# Designing a minibinder for a Mycobacteriaceae haem-binding protein

The target is a haemophore haem-binding domain-containing protein from Mycobacteriaceae.

Target sequence: MLFGGSAMAFAQPTPAPPPPAPAAPPPGCTAADLAQASGVVGTATGQYLFTHPDVNNFFTSLRGLPNEELRGRVQTYMDANPQVQAELNAIRQPVTDLRNRCDAPAPLDR

Starting binder: KKKKHGGGSMQEIAEEAFEDQFELDLHSLLREARRRGMSLKQIREMLEAYAIVMSLMLEVDVDDLFEMVDEVMEEAEKQ

The two are predicted to dock like this:
């Protein structure tokens, strides 16, 4: 912005004003990229549940609980089963990485 | 608050893409569970657990995921 103001532009020729359209997401941050990362997480989660019936049964028992009670029971279970907590955290990493990368602010021009 | 499909267009597009991928994943899990010889009761329980885990991991509304599990299981019960 010019520090002196801009009242001098009565006939400002703007031959190509930017349309009021949503900006396209950057490469690697599209809906397809989110879907792909979610699919990686989903595949690994499913494989984990197939090999851990106790974890599968635990989460099934949470159906119908209000969120606060559900989160408390999950925390209690993960405290008693730190390997499960670590493995589920690792499984979700591709989506966490995507969101961190795509939400990071662009470096400022100097 | 009740579920809505209204909101910011970027969040709406990303949610729809996730839901499409989640439906594909449910069908893949169903096929694998059937191949392993799981009963329909065991499959429903696993898909419900899967939906809960995914809702917690990705911070999405679990009710949307349960609706999708119910649809997949209703289709599977016809076979």
């Amino acid at each position: 912005m010019l520090f002196g103001g801009s009242a001098m532009a009565f006939a400002q020729p703007t031959p190509a004003p930017p349309p009021p359209a949503p900006a396209a997401p950057p490469p690697g941050c599209t809906a397809a990229d989110l879907a792909q990362a979610s699919g990686v997480v989903g595949t690994a989660t499913g494989q984990y549940l197939f090999t851990h019936p106790d974890v599968n049964n635990f989460f099934t028992s949470l159906r119908g609980l209000p969120n606060e009670e559900l989160r408390g029971r999950v925390q209690t279970y993960m405290d008693a089963n730190p390997q499960v907590q670590a493995e589920l955290n690792a499984i979700r990493q591709p989506v966490t990485d995507l969101r961190n990368r795509c939400d990071a602010p662009a470096p400022l021009d100097r | 608050k009740k579920k809505k499909h209204g909101g910011g267009s970027m969040q709406e597009i990303a949610e729809e893409a996730f839901e499409d991928q989640f439906e594909l994943d449910l069908h893949s899990l169903l096929r694998e569970a059937r191949r392993r010889g799981m009963s329909l009761k065991q499959i429903r329980e696993m898909l419900e657990a899967y939906a809960i885990v995914m809702s917690l991991m990705l911070e999405v509304d679990v009710d949307d995921l349960f609706e999708m599990v119910d649809e997949v299981m209703e289709e599977a019960e016809k076979q």

All structures and binding outcomes here are computational predictions, and none has been measured.

## The core of the binder's second helix

What does M54S do to the starting binder, which serves as the first parent sequence?

The variant ranks far lower and is dropped. The binder's Met54 lies against the target's Val41, Gly42 and Thr45, whereas with serine the complex cannot be modelled reliably. Glycine leaves room on the target's surface that a long, nonpolar methionine can fill, and serine is probably too short and polar to do so.

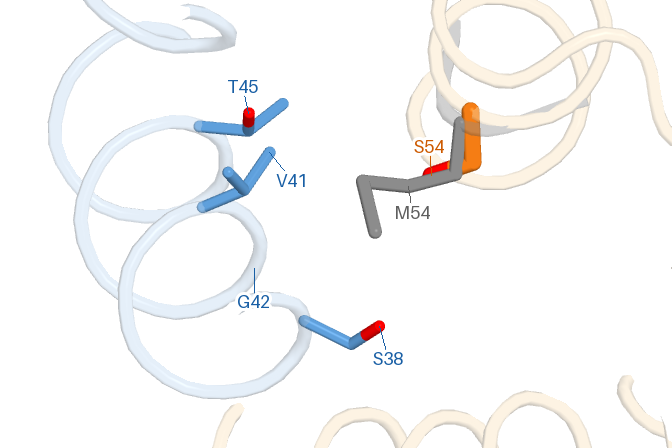
M54S is shown near target Ser38, Val41, Gly42 and Thr45, with the old side chain gray, the new one orange and the target's residues blue. Each close-up shows one of several predicted models, with close polar atoms joined by dashes; the text counts only contacts that most of the models share.

How does the neighboring substitution V53T fare?

The modelled interface deteriorates, so valine stays. Threonine touches the same target residues, Thr45 and Phe59, although the binder's Leu29 loses target Phe50. Since the two side chains have similar shapes, the likely cost is placing a hydroxyl in nonpolar surroundings.

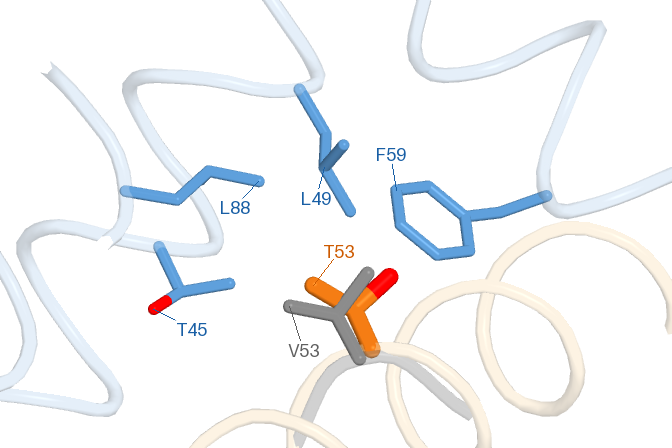
V53T is shown with target Thr45, Leu49, Phe59 and Leu88.

What happens with V53I?

This is a better predicted binder and becomes the parent sequence. Isoleucine keeps target Thr45 and Phe59 and also reaches Leu49. Its extra carbon appears to fill nonpolar space, outweighing the loss of links from binder Ala49 to target Thr60 and from binder Leu58 to target Arg99.

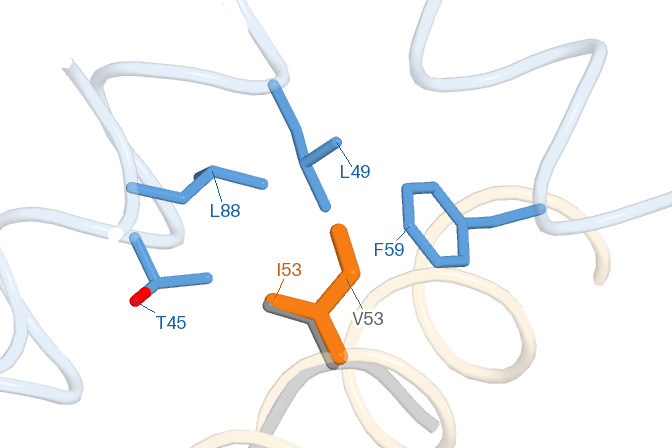
V53I is shown with target Thr45, Leu49, Phe59 and Leu88.

How does A33G/I53Y compare with that parent sequence?

It ranks much lower, and neither substitution is kept. In helix 1, Gly33 only grazes target Phe50, against which alanine rests. Tyr53 reaches target Leu88 and hydrogen-bonds to its backbone but gives up Leu49, while binder Tyr50 loses target Gly46 and Leu49. The ring may crowd the site, and glycine may loosen the helix, but their effects cannot be separated here.

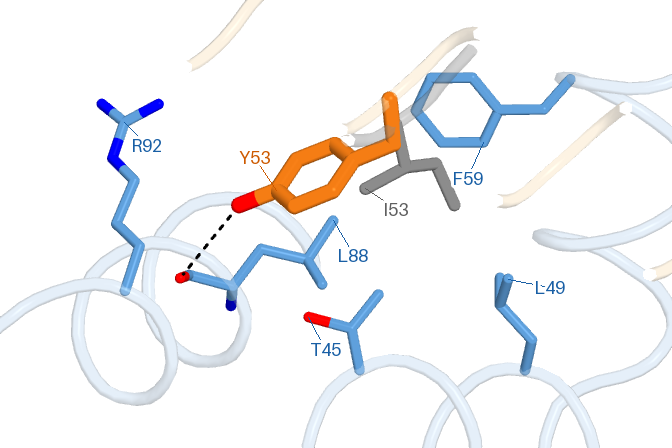
I53Y is shown with target Thr45, Leu49, Phe59, Leu88 and Arg92.

What is the effect of Y50N?

The modelled interface deteriorates sharply, and tyrosine is retained. The binder's Tyr50 hydrogen-bonds to the backbone of target Gly42 and lies across Gly42, Thr45, Gly46 and Leu49. Asparagine preserves the hydrogen bond but loses the packing, which suggests that the ring's broad cover of this glycine-bearing surface matters greatly.

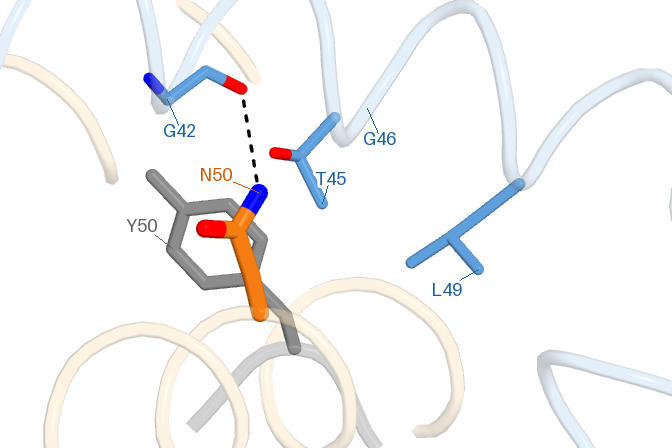
Y50N is shown with target Gly42, Thr45, Gly46 and Leu49.

Where does I52Q/L58A rank?

It falls far below the parent sequence and is discarded. Binder Ile52 sits against target Phe59, Leu62 and Leu70, and Leu58 against Val95, but the variant has no dependable placement on the target. Making one hydrophobic contact polar while shortening another plausibly removes too much grip, though either substitution could dominate.

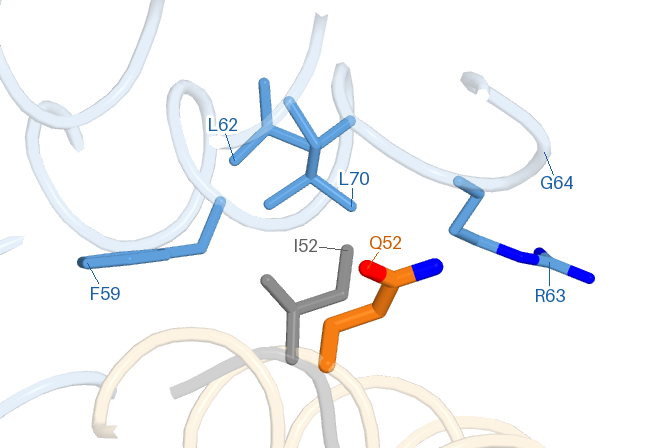
I52Q is shown with target Phe59, Leu62, Arg63, Gly64 and Leu70.

## Helix 1 and its partner helix

How does the binder respond to F18L in helix 1?

The modelled interface improves, and Leu18 is carried forward. In the parent sequence, Phe18 touches Leu108 near the target's C-terminus, whereas leucine meets the helical Leu34. Target Arg99 also gains hydrogen bonds from binder Gln11 and the backbone of Leu58, and binder Met57 picks up target Val41, although Leu56 loses target Leu70. The smaller hydrophobic side chain may let the helices settle more comfortably.

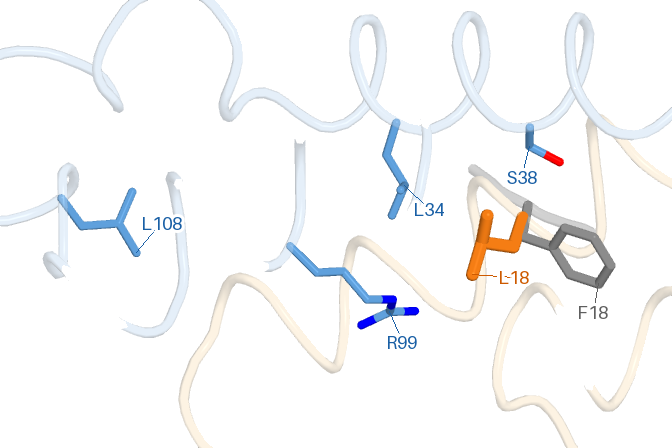
F18L is shown with target Leu34, Ser38, Arg99 and Leu108.

What does D25N change further along that helix?

The rank is about the same, so the parent sequence stands. Binder Asp25 only skims target Ser38, Gly39 and Gly42. The neutral asparagine hydrogen-bonds to the Ser38 backbone and rests against Gly42, but binder Gln11 loses its bond to target Arg99. The gains and losses may simply cancel.

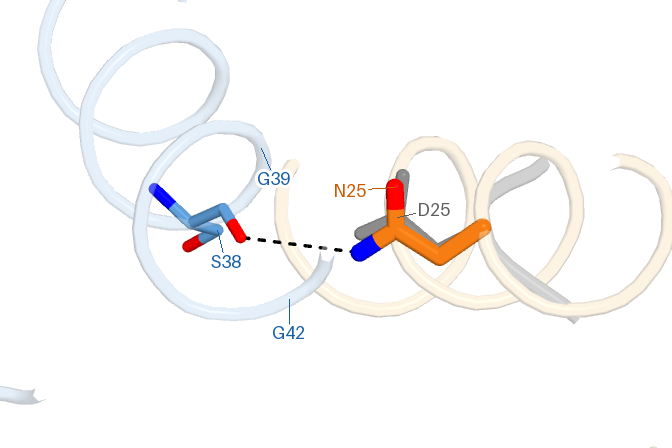
D25N is shown with target Ser38, Gly39 and Gly42.

Back on helix 2, what comes of L56F?

The variant is a poorer predicted binder and is set aside. Both side chains contact target Val74, so the ring finds no new partner. Binder Glu45 gains a salt bridge to target Arg63, but Ala14 and Leu18 lose target Leu34. The bulkier ring may nudge the binder enough to disturb helix 1.

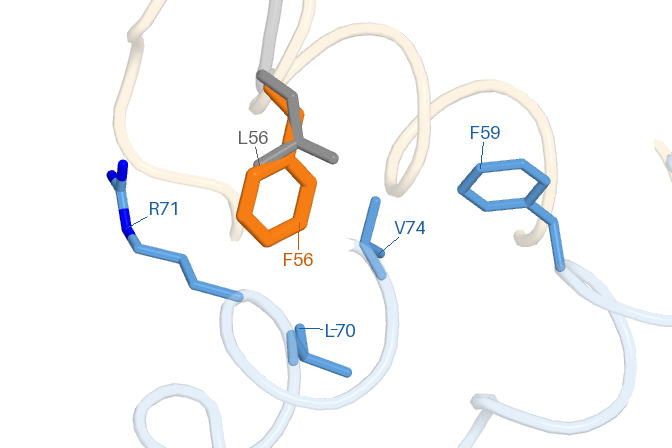
L56F is shown with target Phe59, Leu70, Arg71 and Val74.

How does position 53 respond to I53W?

The variant ranks far lower, and isoleucine remains. Like tyrosine, tryptophan keeps target Thr45 and Phe59 and reaches Leu88 while losing Leu49. Binder Met46 also loses target Leu49, and Met57 loses Val41. Together, the variants at this position suggest a nonpolar space that fits isoleucine but is too tight for a large ring.

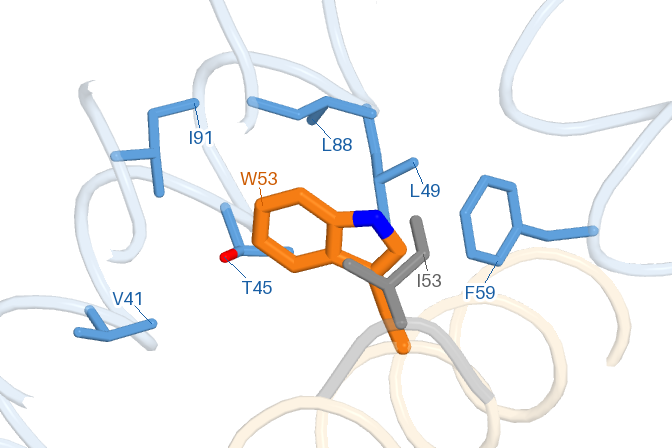
I53W is shown with target Val41, Thr45, Leu49, Phe59, Leu88 and Ile91.

What follows from I13E, early in helix 1?

The modelled interface holds roughly level, and the substitution is not adopted. Binder Ile13 leans on target Ala31, which glutamate scarcely reaches. This small contact seems dispensable, perhaps because at the rim a charged side chain can stay in water.

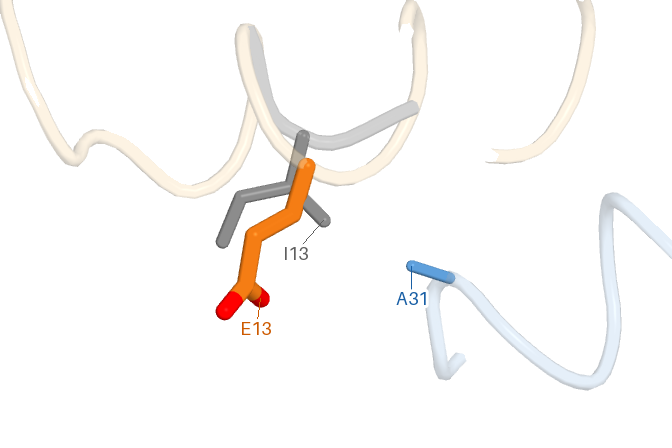
I13E is shown beside target Ala31, with the old binder laid onto the new pose.

## The ends of helix 2 and the flanking segments

What does E45Q/L58W do at opposite ends of helix 2?

It makes a much poorer predicted binder and is not kept. Gln45 preserves glutamate's contact and backbone hydrogen bond with target Thr60. Trp58 still touches target Ser38 and Val95, but the backbone hydrogen bond from position 58 to Arg99 disappears. Tryptophan's bulk is a plausible cause, although the lost charge at position 45 could contribute.

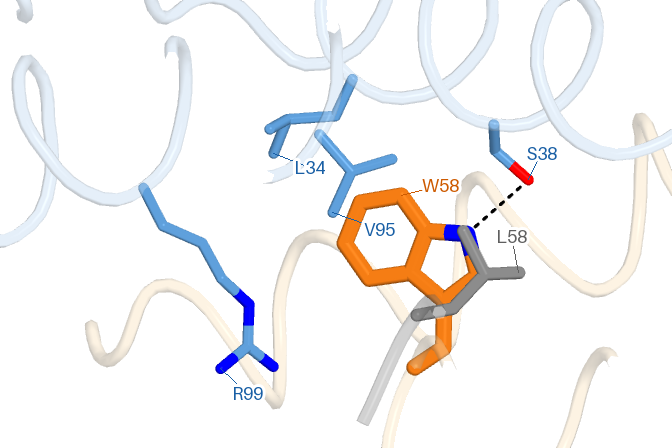
L58W is shown with target Leu34, Ser38, Val95 and Arg99.

How does G8Y/V62K, in the opening loop and helix 3, compare?

It ranks higher and becomes the parent sequence, with both substitutions. Neither glycine nor tyrosine at position 8 touches the target consistently. Val62 only brushes target Asn67, whereas Lys62 hydrogen-bonds to it and lies against Leu70, which binder Leu56 also regains. Lysine's long carbon chain and charged tip suit this mixed surface, but without separate variants it cannot be given the credit.

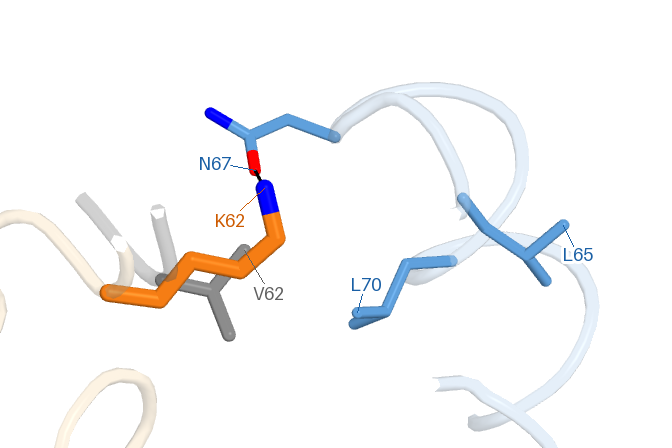
V62K is shown with target Leu65, Asn67 and Leu70.

What is the result of E45D/M57F?

The rank is essentially unchanged, and the parent sequence stays. Asp45 keeps the links to target Thr60 and adds a salt bridge to Arg63. Phe57 retains methionine's contacts with target Val41, Leu88 and Arg92 but loses Ile91. Both substitutions may be tolerated, or one may offset the other.

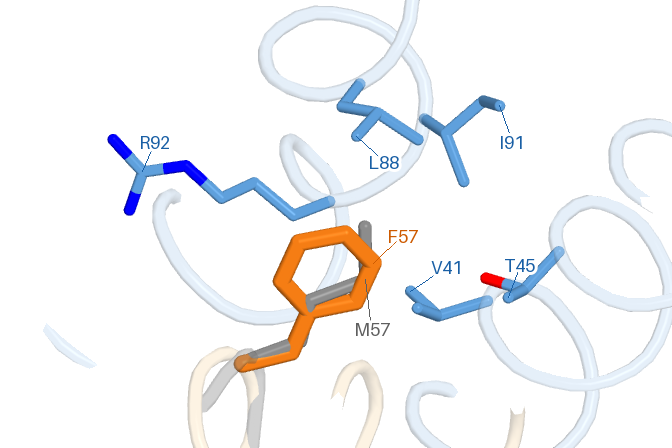
M57F is shown with target Val41, Thr45, Leu88, Ile91 and Arg92.

## Helix 2 at positions 49 and 50

What happens when the binder takes A49Y?

The modelled interface deteriorates severely, so alanine is kept. Binder Ala49 nestles against target Asn56 and Phe59, while the tyrosine variant yields no trustworthy arrangement of the complex. The chains probably approach too closely here to admit a ring.

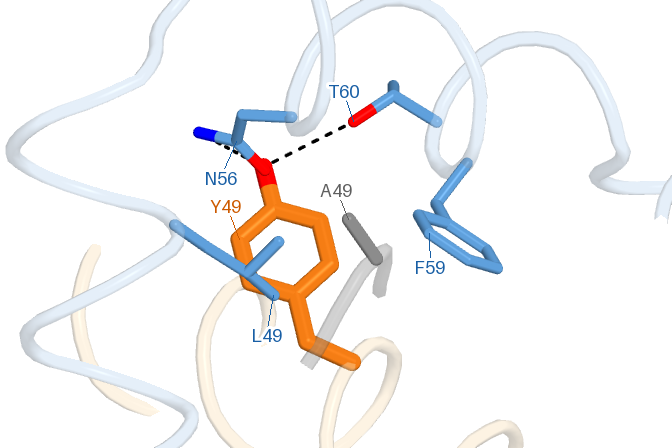
A49Y is shown with target Leu49, Asn56, Phe59 and Thr60.

And how does Y50S fare?

It ranks lower and is not adopted. Serine loses the hydrogen bond to target Gly42 and makes only glancing contact with Thr45 and Leu49. The binder shifts, bringing its Met10 and Ala14 against target Leu34. As with asparagine, losing the ring is the likely cost, though the contacts do not clearly explain why this drop is smaller.

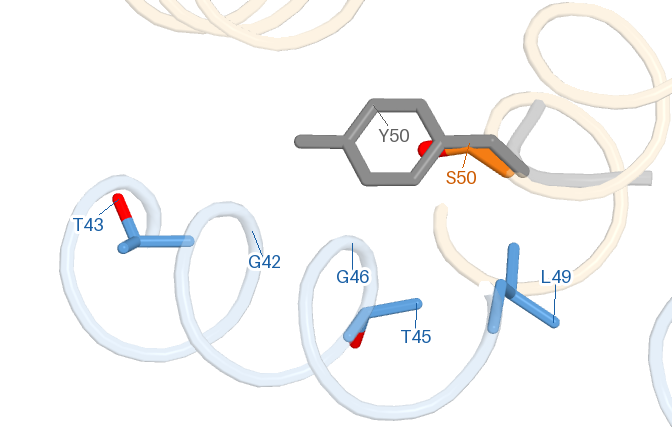
Y50S is shown with target Gly42, Thr43, Thr45, Gly46 and Leu49.

## The interface as a whole

The best design carries G8Y/F18L/V53I/V62K. It ranks far above the starting binder, and its interface is predicted with confidence.

Final binder: KKKKHGGYSMQEIAEEALEDQFELDLHSLLREARRRGMSLKQIREMLEAYAIIMSLMLEVDKDDLFEMVDEVMEEAEKQ

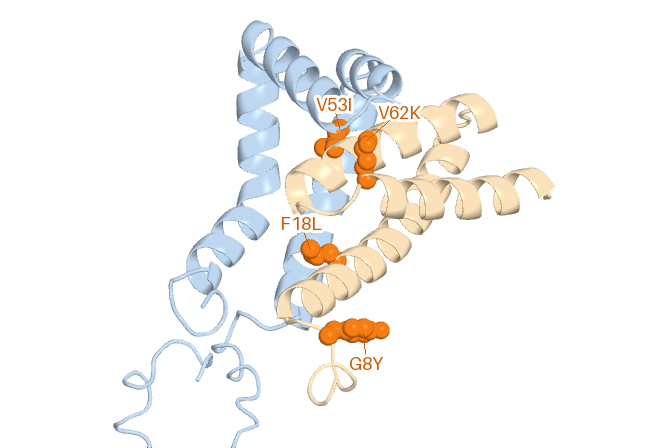
The whole final complex is shown with the target pale blue, the binder pale orange and the side chains that differ from the start as orange spheres.

The predictions favor a closely fitted, mostly nonpolar face on binder helix 2. Its center needs a broad ring, Tyr50, over target Gly42 and Gly46, and a long nonpolar chain, Met54, beside target Val41 and Thr45. Isoleucine suits position 53, against target Thr45, Leu49 and Phe59, while position 49 is best kept small. Leucine is preferred to phenylalanine at both 18 and 56.

Binder Ile52, Met57 and Leu58 extend the hydrophobic face, and Ala33 helps cover target Phe50, although these were changed only in pairs. At the edge, the favored design joins binder Lys62 to target Asn67 and forms salt bridges from binder Glu48 and Glu59 to target Arg63 and Arg92. Positions 13 and 25 appear more forgiving.

The models argue against small polar residues at 50 and 54, a hydroxyl at 53, and large rings at 49 or 53. An added hydrogen bond or salt bridge does not by itself raise predicted affinity, so the core packing is the first thing to protect.